# Fitting a nanobody to ribosomal protein uS5

A protein surface that mixes exposed hydrophobic groups with charged ones poses a double problem: a binder must cover the former without stranding the latter away from water or a partner. The target here, small ribosomal subunit protein uS5 from Acidithiobacillus ferrooxidans, presented such a surface to a 124-residue nanobody.

Target sequence: MARENRDTQPNDGMQEKLIHINRVSKVVKGGRQFGFAALMVVGDGDGKVGFGRGKAKEVPAGIQKATDQARRWMTSIPLMRGGTIPYPVEGRHGAARVMLRPAPEGSGVIAGGAMRAVCEAVGLRNVVAKSLGSNNPINVVRATFDAFDKLISPQAIAMKRGKSLKEIRGQGGHDE

Starting nanobody: QVQLQESGGGLVQPGGSLRLSCAASGFIFSNLPMSWVRQAPGEGREWVSDISPDGSETFYADSVKGRFTIARDNVKNTLYLLMDSLKSDDTAVYYCARINLSRVINPKNLYAHWGQGTQVTVSS

Predicted starting complex, target first:
């Protein structure tokens, strides 16, 4: 909401994608109130991406709240020449499990549903993304961002320091 | 392995100033937003401030706006909180925190990693 400036500054490359809307209800004094929950992905097409969820009585307000949350928590992931990721990653949330793999230039975004929207918003042009578990769109987005976390964590640290990727161990998973 | 270490806390008189630091390692610091959160004795954790990955956007709780300044040095992988005009209500343990990318929509479980905290005490 702080980014809606009508002055002369263009919003270059910022993409706002609605992933999911669902009706919600809550119990209040005197009965139930109904509203909407929106799931949004926002990205600059150049490695910055975030997502958010917003609840409101009206759909446009819910979308705005979700967009504001997505913009507030934007993160950067490393994009390689050719619009791809540097190495394969997996992510999980709940029953959702996703796999993202680099793809050569010319392959396009081979992804369905919510994963495609996230990949497009972040600026991936050549990537394979597969859903290996639940296809619940909220959890698929969460799992995709869990996978992104692994692009900014131990494997990415080793690449930045020049270590071999084939020798990388998960920080928490391999100490015990 | 993600590590966050806060420092710079101490005892200061009301109206005084402190600069907190947080050394970060185990992740690409410049790619993530970072936060300061504080916890006063007997209370829950209270959000203080956020800063965007490149430092271009900053956000503050109303209780600290105009008095605190969040900053980061992406070369040194260090997060800062410059606290001016300190009040007794600012007495707390201050934590540097990193979000969980998959949980940004769950405010109660937003942060995956925390430092040990640094004590700030404001008393006359």

All structures and outcomes below were computed, so each verdict reflects a prediction and no measured affinity. Residues are numbered sequentially along each chain, without an antibody numbering scheme.

In the starting model, the binder's first antigen-binding loop, CDR1, lay against target T75, S76 and I152. CDR2 met target R72 and W73, while CDR3 stretched from target F51 to the helix carrying R142 and D149. Each round mutated the best binder so far, called the working design.

## Around target W73

Round 1 combined P33V, R98K and L110M, and the prediction was sharply reduced binding. Binder P33 and L110 had rested against target W73, and binder R98 had formed a salt bridge with target D149. The variant could not be placed reliably, and no single mutation could be blamed.

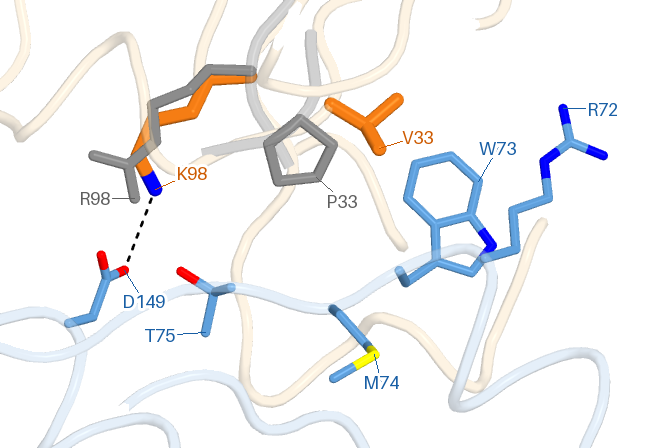
P33V and R98K near target R72, W73, T75 and D149, with old side chains gray, new ones orange and target residues blue. Here and below, any dashes link polar atoms that lie close in one sampled model; the description keeps to bonds found in a majority of the models.

Given I99A in round 2, the variant was expected to fall far short of the working design. Alanine still touched target W73, but binder V104 lost its backbone hydrogen bond to target Q69, and other contacts shifted. These changes did not clearly explain so large a penalty.

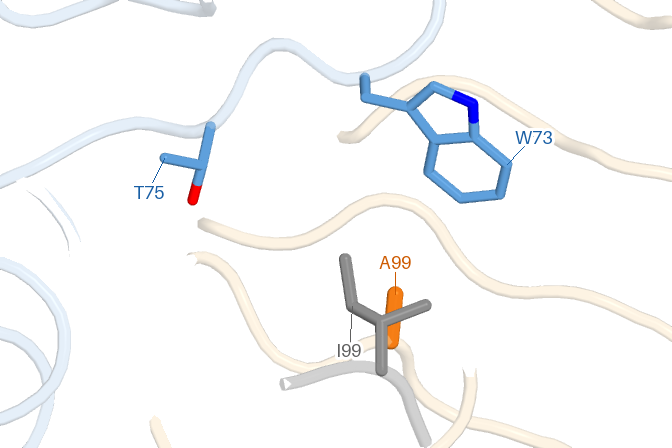
I99A beside target W73 and T75.

## Target I152 and the R142 helix

In the I28L variant of round 3, predicted binding was stronger. Leucine kept the backbone hydrogen bond to target I152 and the packing against I152 and A156, and also reached target I157. Moving the side chain's branch one carbon outward may have improved the fit. I28L was carried forward.

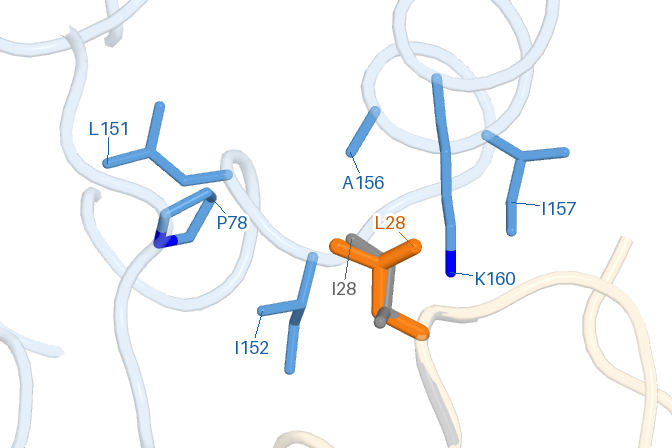
I28L among target P78, I152, A156 and I157.

Carrying L28T, S102T and V104G in round 4, the binder was predicted to be severely impaired. No dependable pose emerged. Binder L28 had covered target I152 and I157, and binder V104 had met target F51 and W73, so lost hydrophobic surface was a plausible but unisolated cause.

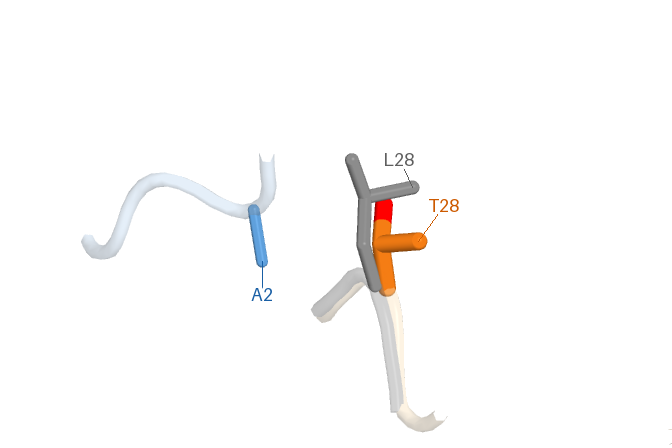
L28T with target A2, the old binder laid onto the new pose.

Applied together in round 5, L28I and S102A were predicted to be detrimental. Isoleucine held target I152 but lost A156 and I157, while alanine stayed against target R142 and D146 without serine's backbone hydrogen bond to R142. Undoing round 3 could have been enough to explain the decline.

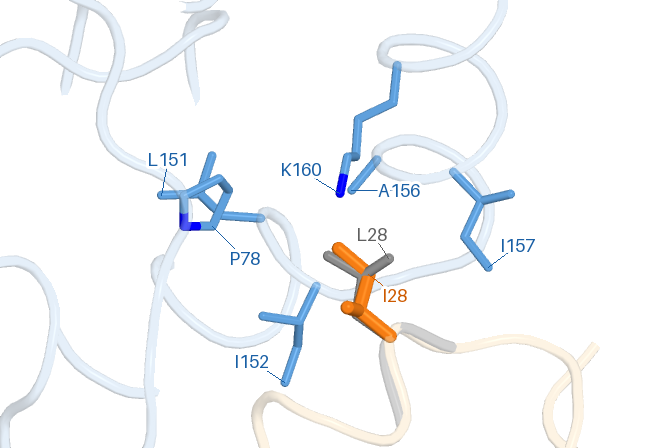
L28I among target P78, I152, A156 and I157.

With S102M in round 6, the modelled interaction was strongly disfavoured. Methionine kept serine's contacts and added target H93, yet binder V104 left target F51 and binder L28 left target A156 and I157. The longer side chain may have found room only by displacing the binder.

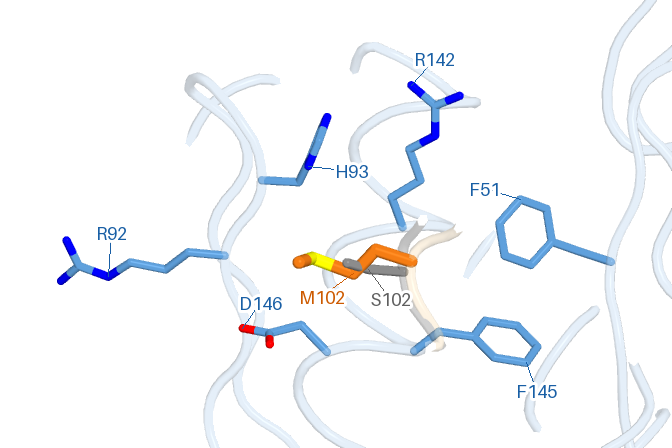
S102M near target F51, H93, R142 and D146.

Round 7 paired L28I with V104I, and the prediction was reduced binding. Binder I104 kept valine's contacts and added packing against target Q69, but binder position 28 again lost target A156 and I157. This agreed with a preference for leucine over isoleucine there and left V104I's own effect unresolved.

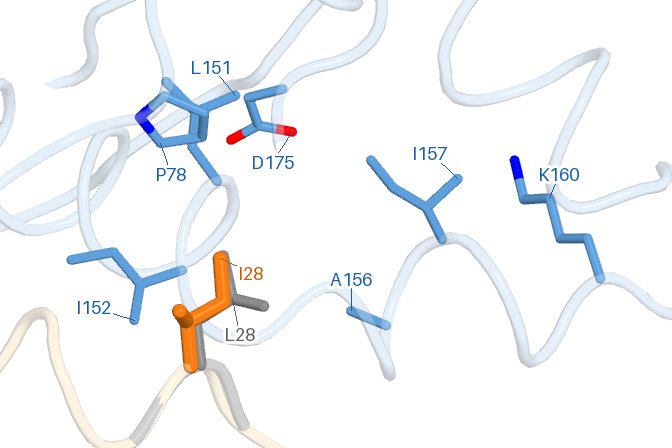
L28I near target I152, A156, I157 and D175.

Given L32W, S102Q and R103Q in round 8, the variant was expected to bind far less well than the working design. Binder L32 had fitted against target T75 and I152, and binder S102 against target R142 and D146, while binder R103 only grazed R142. Crowding at the two enlarged positions was conceivable, but there was no trustworthy pose to confirm it.

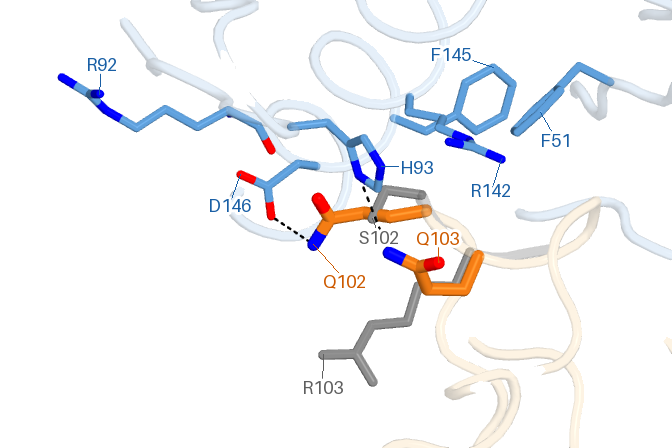
S102Q and R103Q near target H93, R142 and D146.

## The charged residues and the W73 ring

In the round 9 variant, with L32S, F59D and R98K, computed binding was much weaker and the binder's placement uncertain. Binder L32 and F59 had supplied packing, the latter against target R72. Lysine preserved the charge that had paired with target D149, though it cannot reproduce arginine's forked hydrogen bonding. Any of the three could have contributed.

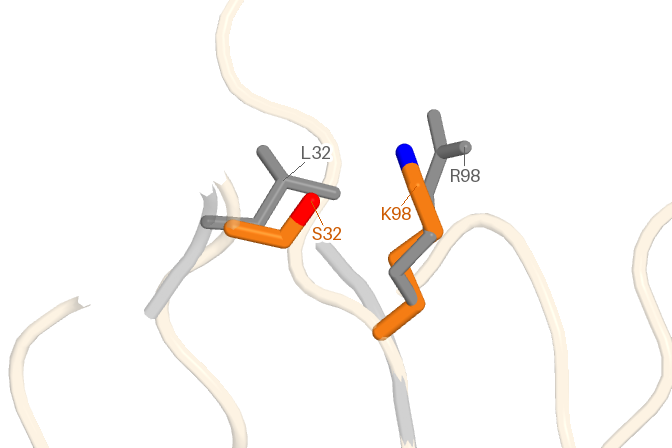
L32S and R98K, the old binder laid onto the new pose, with no target residue near enough to draw.

Carrying E57S and L110R in round 10, the binder improved in predicted binding. Binder E57 had only brushed target R71, and serine made no lasting contact. Binder R110 lay against target W73 as leucine had, while binder V104 lost its hydrogen bond to target Q69. Arginine can form a cation–π interaction with tryptophan, a possible explanation, although the mutations were not separated. Both were kept.

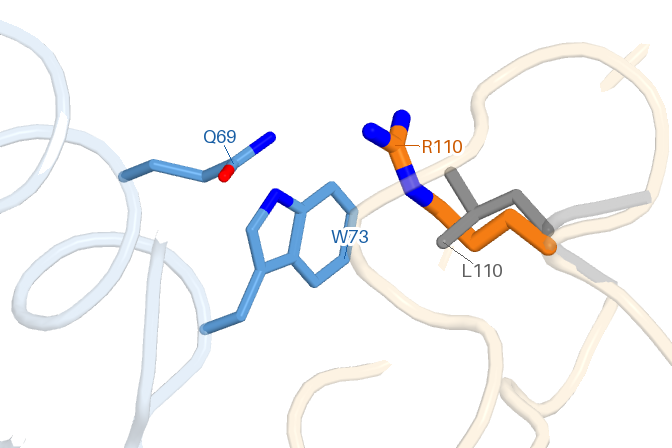
L110R beside target Q69 and W73.

## The CDR1 edge and the CDR3 loop

Applied in round 11, F27Y was predicted to be neutral. Phenylalanine had skimmed target I152 and S153, and tyrosine settled against S153. This peripheral position apparently accepted a hydroxyl group without profiting from it, and the working design retained F27.

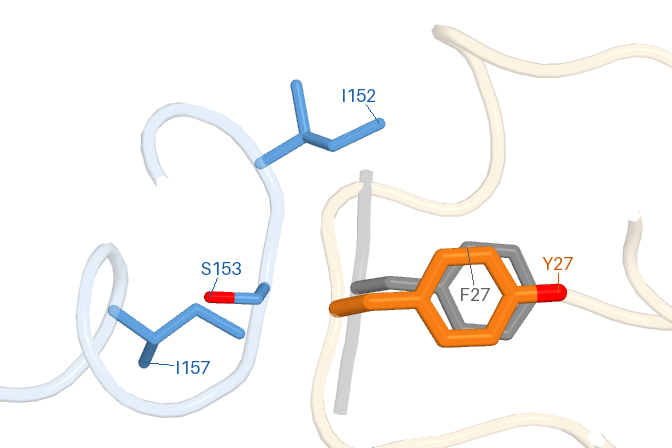
F27Y near target I152, S153 and I157.

With S102A alone in round 12, the modelled interaction was essentially unaffected. Alanine preserved the packing against target R142 and D146 and the hydrogen bond to R142, which used the binder's backbone. The serine hydroxyl therefore seemed dispensable, although the working design stayed as it was.

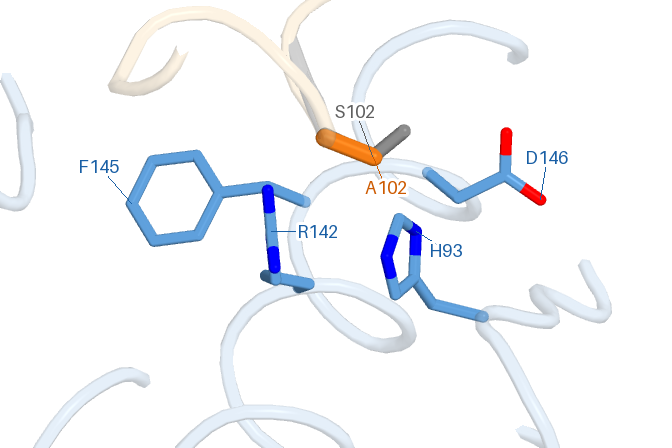
S102A beside target H93, R142, F145 and D146.

Round 13 combined I99P, N100S and S102A, and the prediction was enhanced binding. Proline gave up isoleucine's contact with target W73, binder position 100 stayed at the fringe of target D149, and alanine met target R142 and D146 without the hydrogen bond. The contacts did not explain the gain, which may have involved loop shape. All three mutations entered the working design.

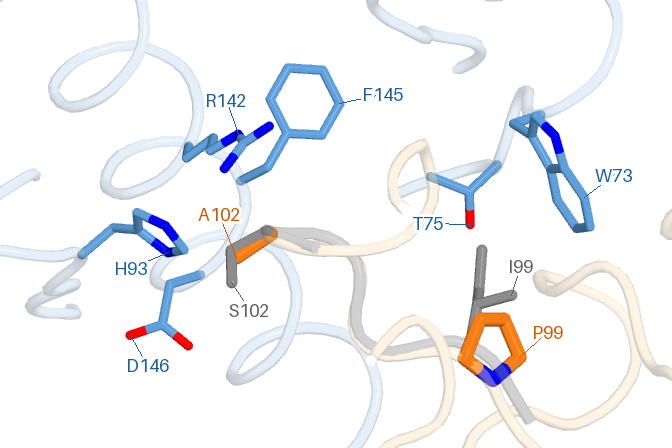
S102A and I99P near target W73, T75, R142 and D146.

Given F27I and A102Y in round 14, the variant was expected to trail the working design by a wide margin. Binder position 27 remained peripheral, and tyrosine still met target R142 and D146. However, binder P33 and D50 came away from target W73, and binder N31 lost a hydrogen bond to target S76. The result echoed S102M and suggested trouble with bulk, although F27I could have contributed.

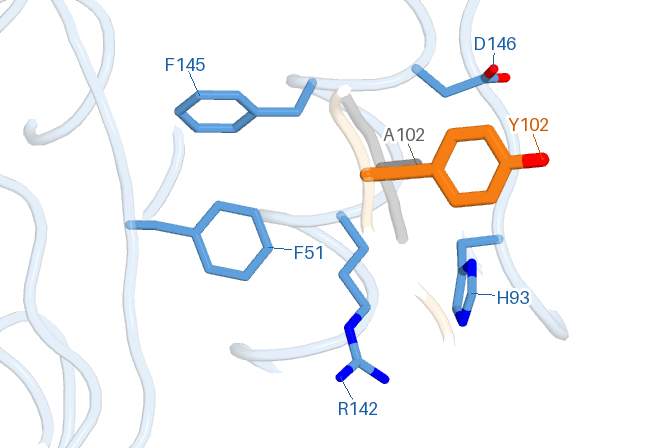
A102Y among target F51, H93, R142 and D146.

In the P99I variant of round 15, predicted binding was about as strong as before, and proline stayed. Isoleucine regained target W73 without evident benefit. Since neither this reversal nor S102A alone mattered much, N100S became the likeliest source of the gain in round 13, though only by indirect inference.

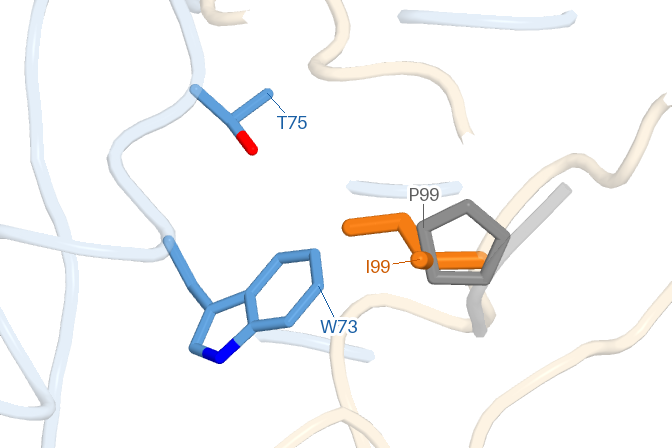
P99I beside target W73 and T75.

Carrying I105L in round 16, the binder was about unchanged in predicted binding. Leucine covered the same target residues, F51, G52 and Q69, although the backbone hydrogen bond to Q69 disappeared. The patch seemed to accept either aliphatic shape, and isoleucine was retained.

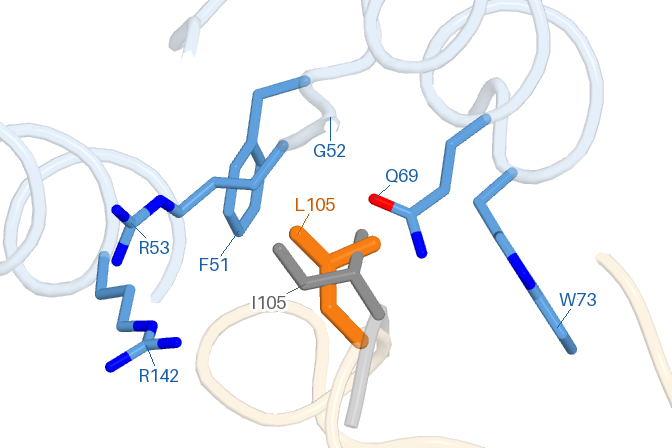
I105L against target F51, G52, R53 and Q69.

## CDR2 and its neighbouring loops

Applied together in round 17, F59D, R103T and V104L were predicted to harm binding. Aspartate lost phenylalanine's packing against target R72 and formed no salt bridge in exchange, a reminder that opposite charges need suitable geometry to pair. Binder positions 103 and 104 loosened from target H93 and W73 respectively, and binder L28 lost target I152. The cost could not be divided among the mutations.

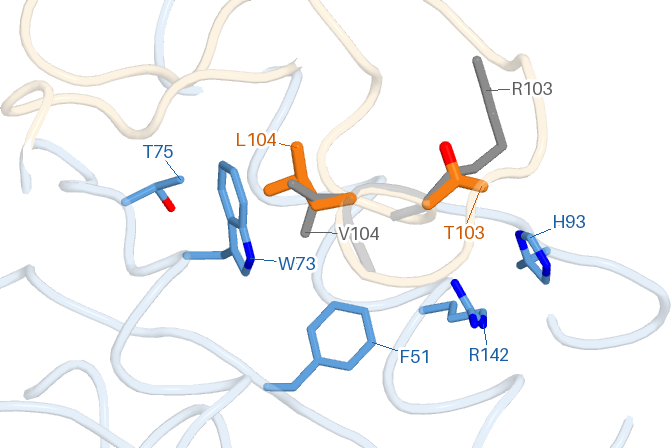
V104L and R103T near target W73, T75, H93 and R142.

With D50E, A102I and R110M in round 18, the modelled interaction was heavily disfavoured, and no credible pose remained. The mutations lengthened the salt-bridge partner of target R72, added bulk beside target R142 and D146, and removed a positive charge from beside target W73. Each was a plausible liability.

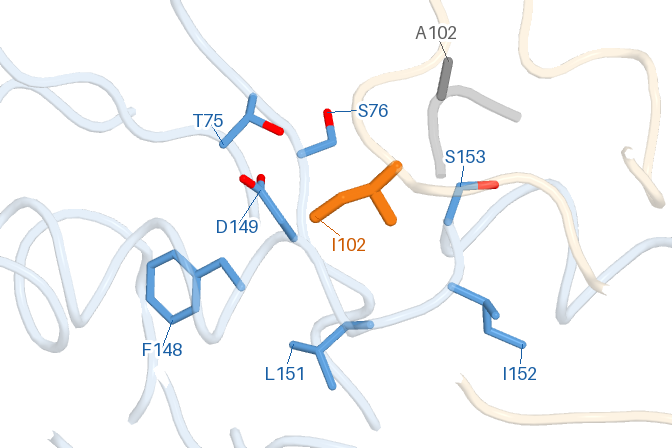
A102I with target T75, F148, D149 and I152, the old binder laid onto the new pose.

Round 19 combined L28F, P53G and V104M, and the prediction was no appreciable change in binding. Phenylalanine kept target I152 and traded P78 for P154, I157, Q171 and G173. Glycine lost proline's faint contact with target M74, and methionine stayed on target W73. Losses elsewhere, including binder L32's contact with target I152, may have offset the broader packing. None was adopted.

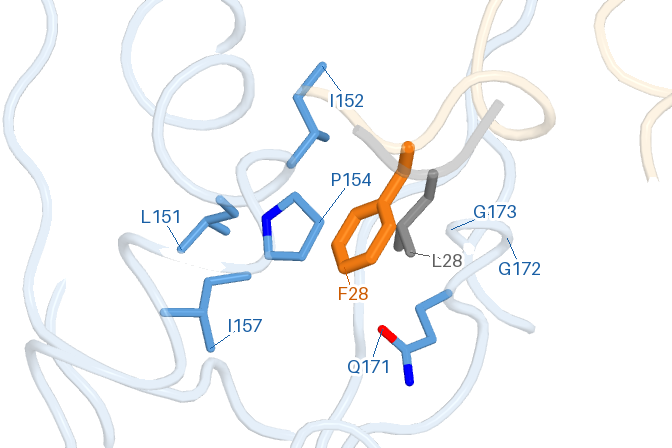
L28F among target I152, P154, I157, Q171 and G173.

## The assembled interface

The best design came from round 13. It carried I28L, E57S, I99P, N100S, S102A and L110R, and was predicted to bind far better than the starting nanobody, with a confidently modelled interface.

Final nanobody: QVQLQESGGGLVQPGGSLRLSCAASGFLFSNLPMSWVRQAPGEGREWVSDISPDGSSTFYADSVKGRFTIARDNVKNTLYLLMDSLKSDDTAVYYCARPSLARVINPKNRYAHWGQGTQVTVSS

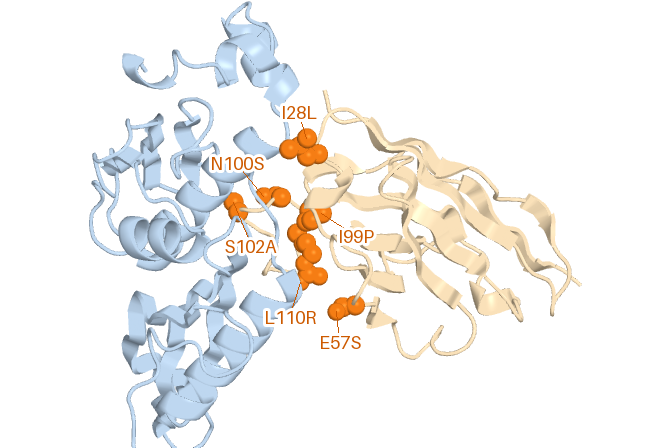
The whole final complex, with the target pale blue, the binder pale orange and side chains that differ from the start as orange spheres.

The predictions favoured a binder that surrounded target W73, here with P33, D50, V104 and R110, and covered target I152, here with L28, N31 and L32. Binder L101 lay against target F145 and F148, and binder N31 hydrogen-bonded to the backbone of target S76, though neither was varied. Salt bridges joined binder D50 to target R72 and binder R98 to target D149.

Among the binder's side chains, the models preferred leucine to isoleucine at 28, a small residue such as serine or alanine at 102, and either isoleucine or leucine at 105. Serine at 57 and 100 and arginine at 110 were favoured within combinations. The predictions argued against bulk at 102 and against alanine at 99, where isoleucine and proline both served. They also counselled caution in replacing binder L32, P33, D50, F59 or R98, even conservatively, although that evidence came entirely from combined mutations.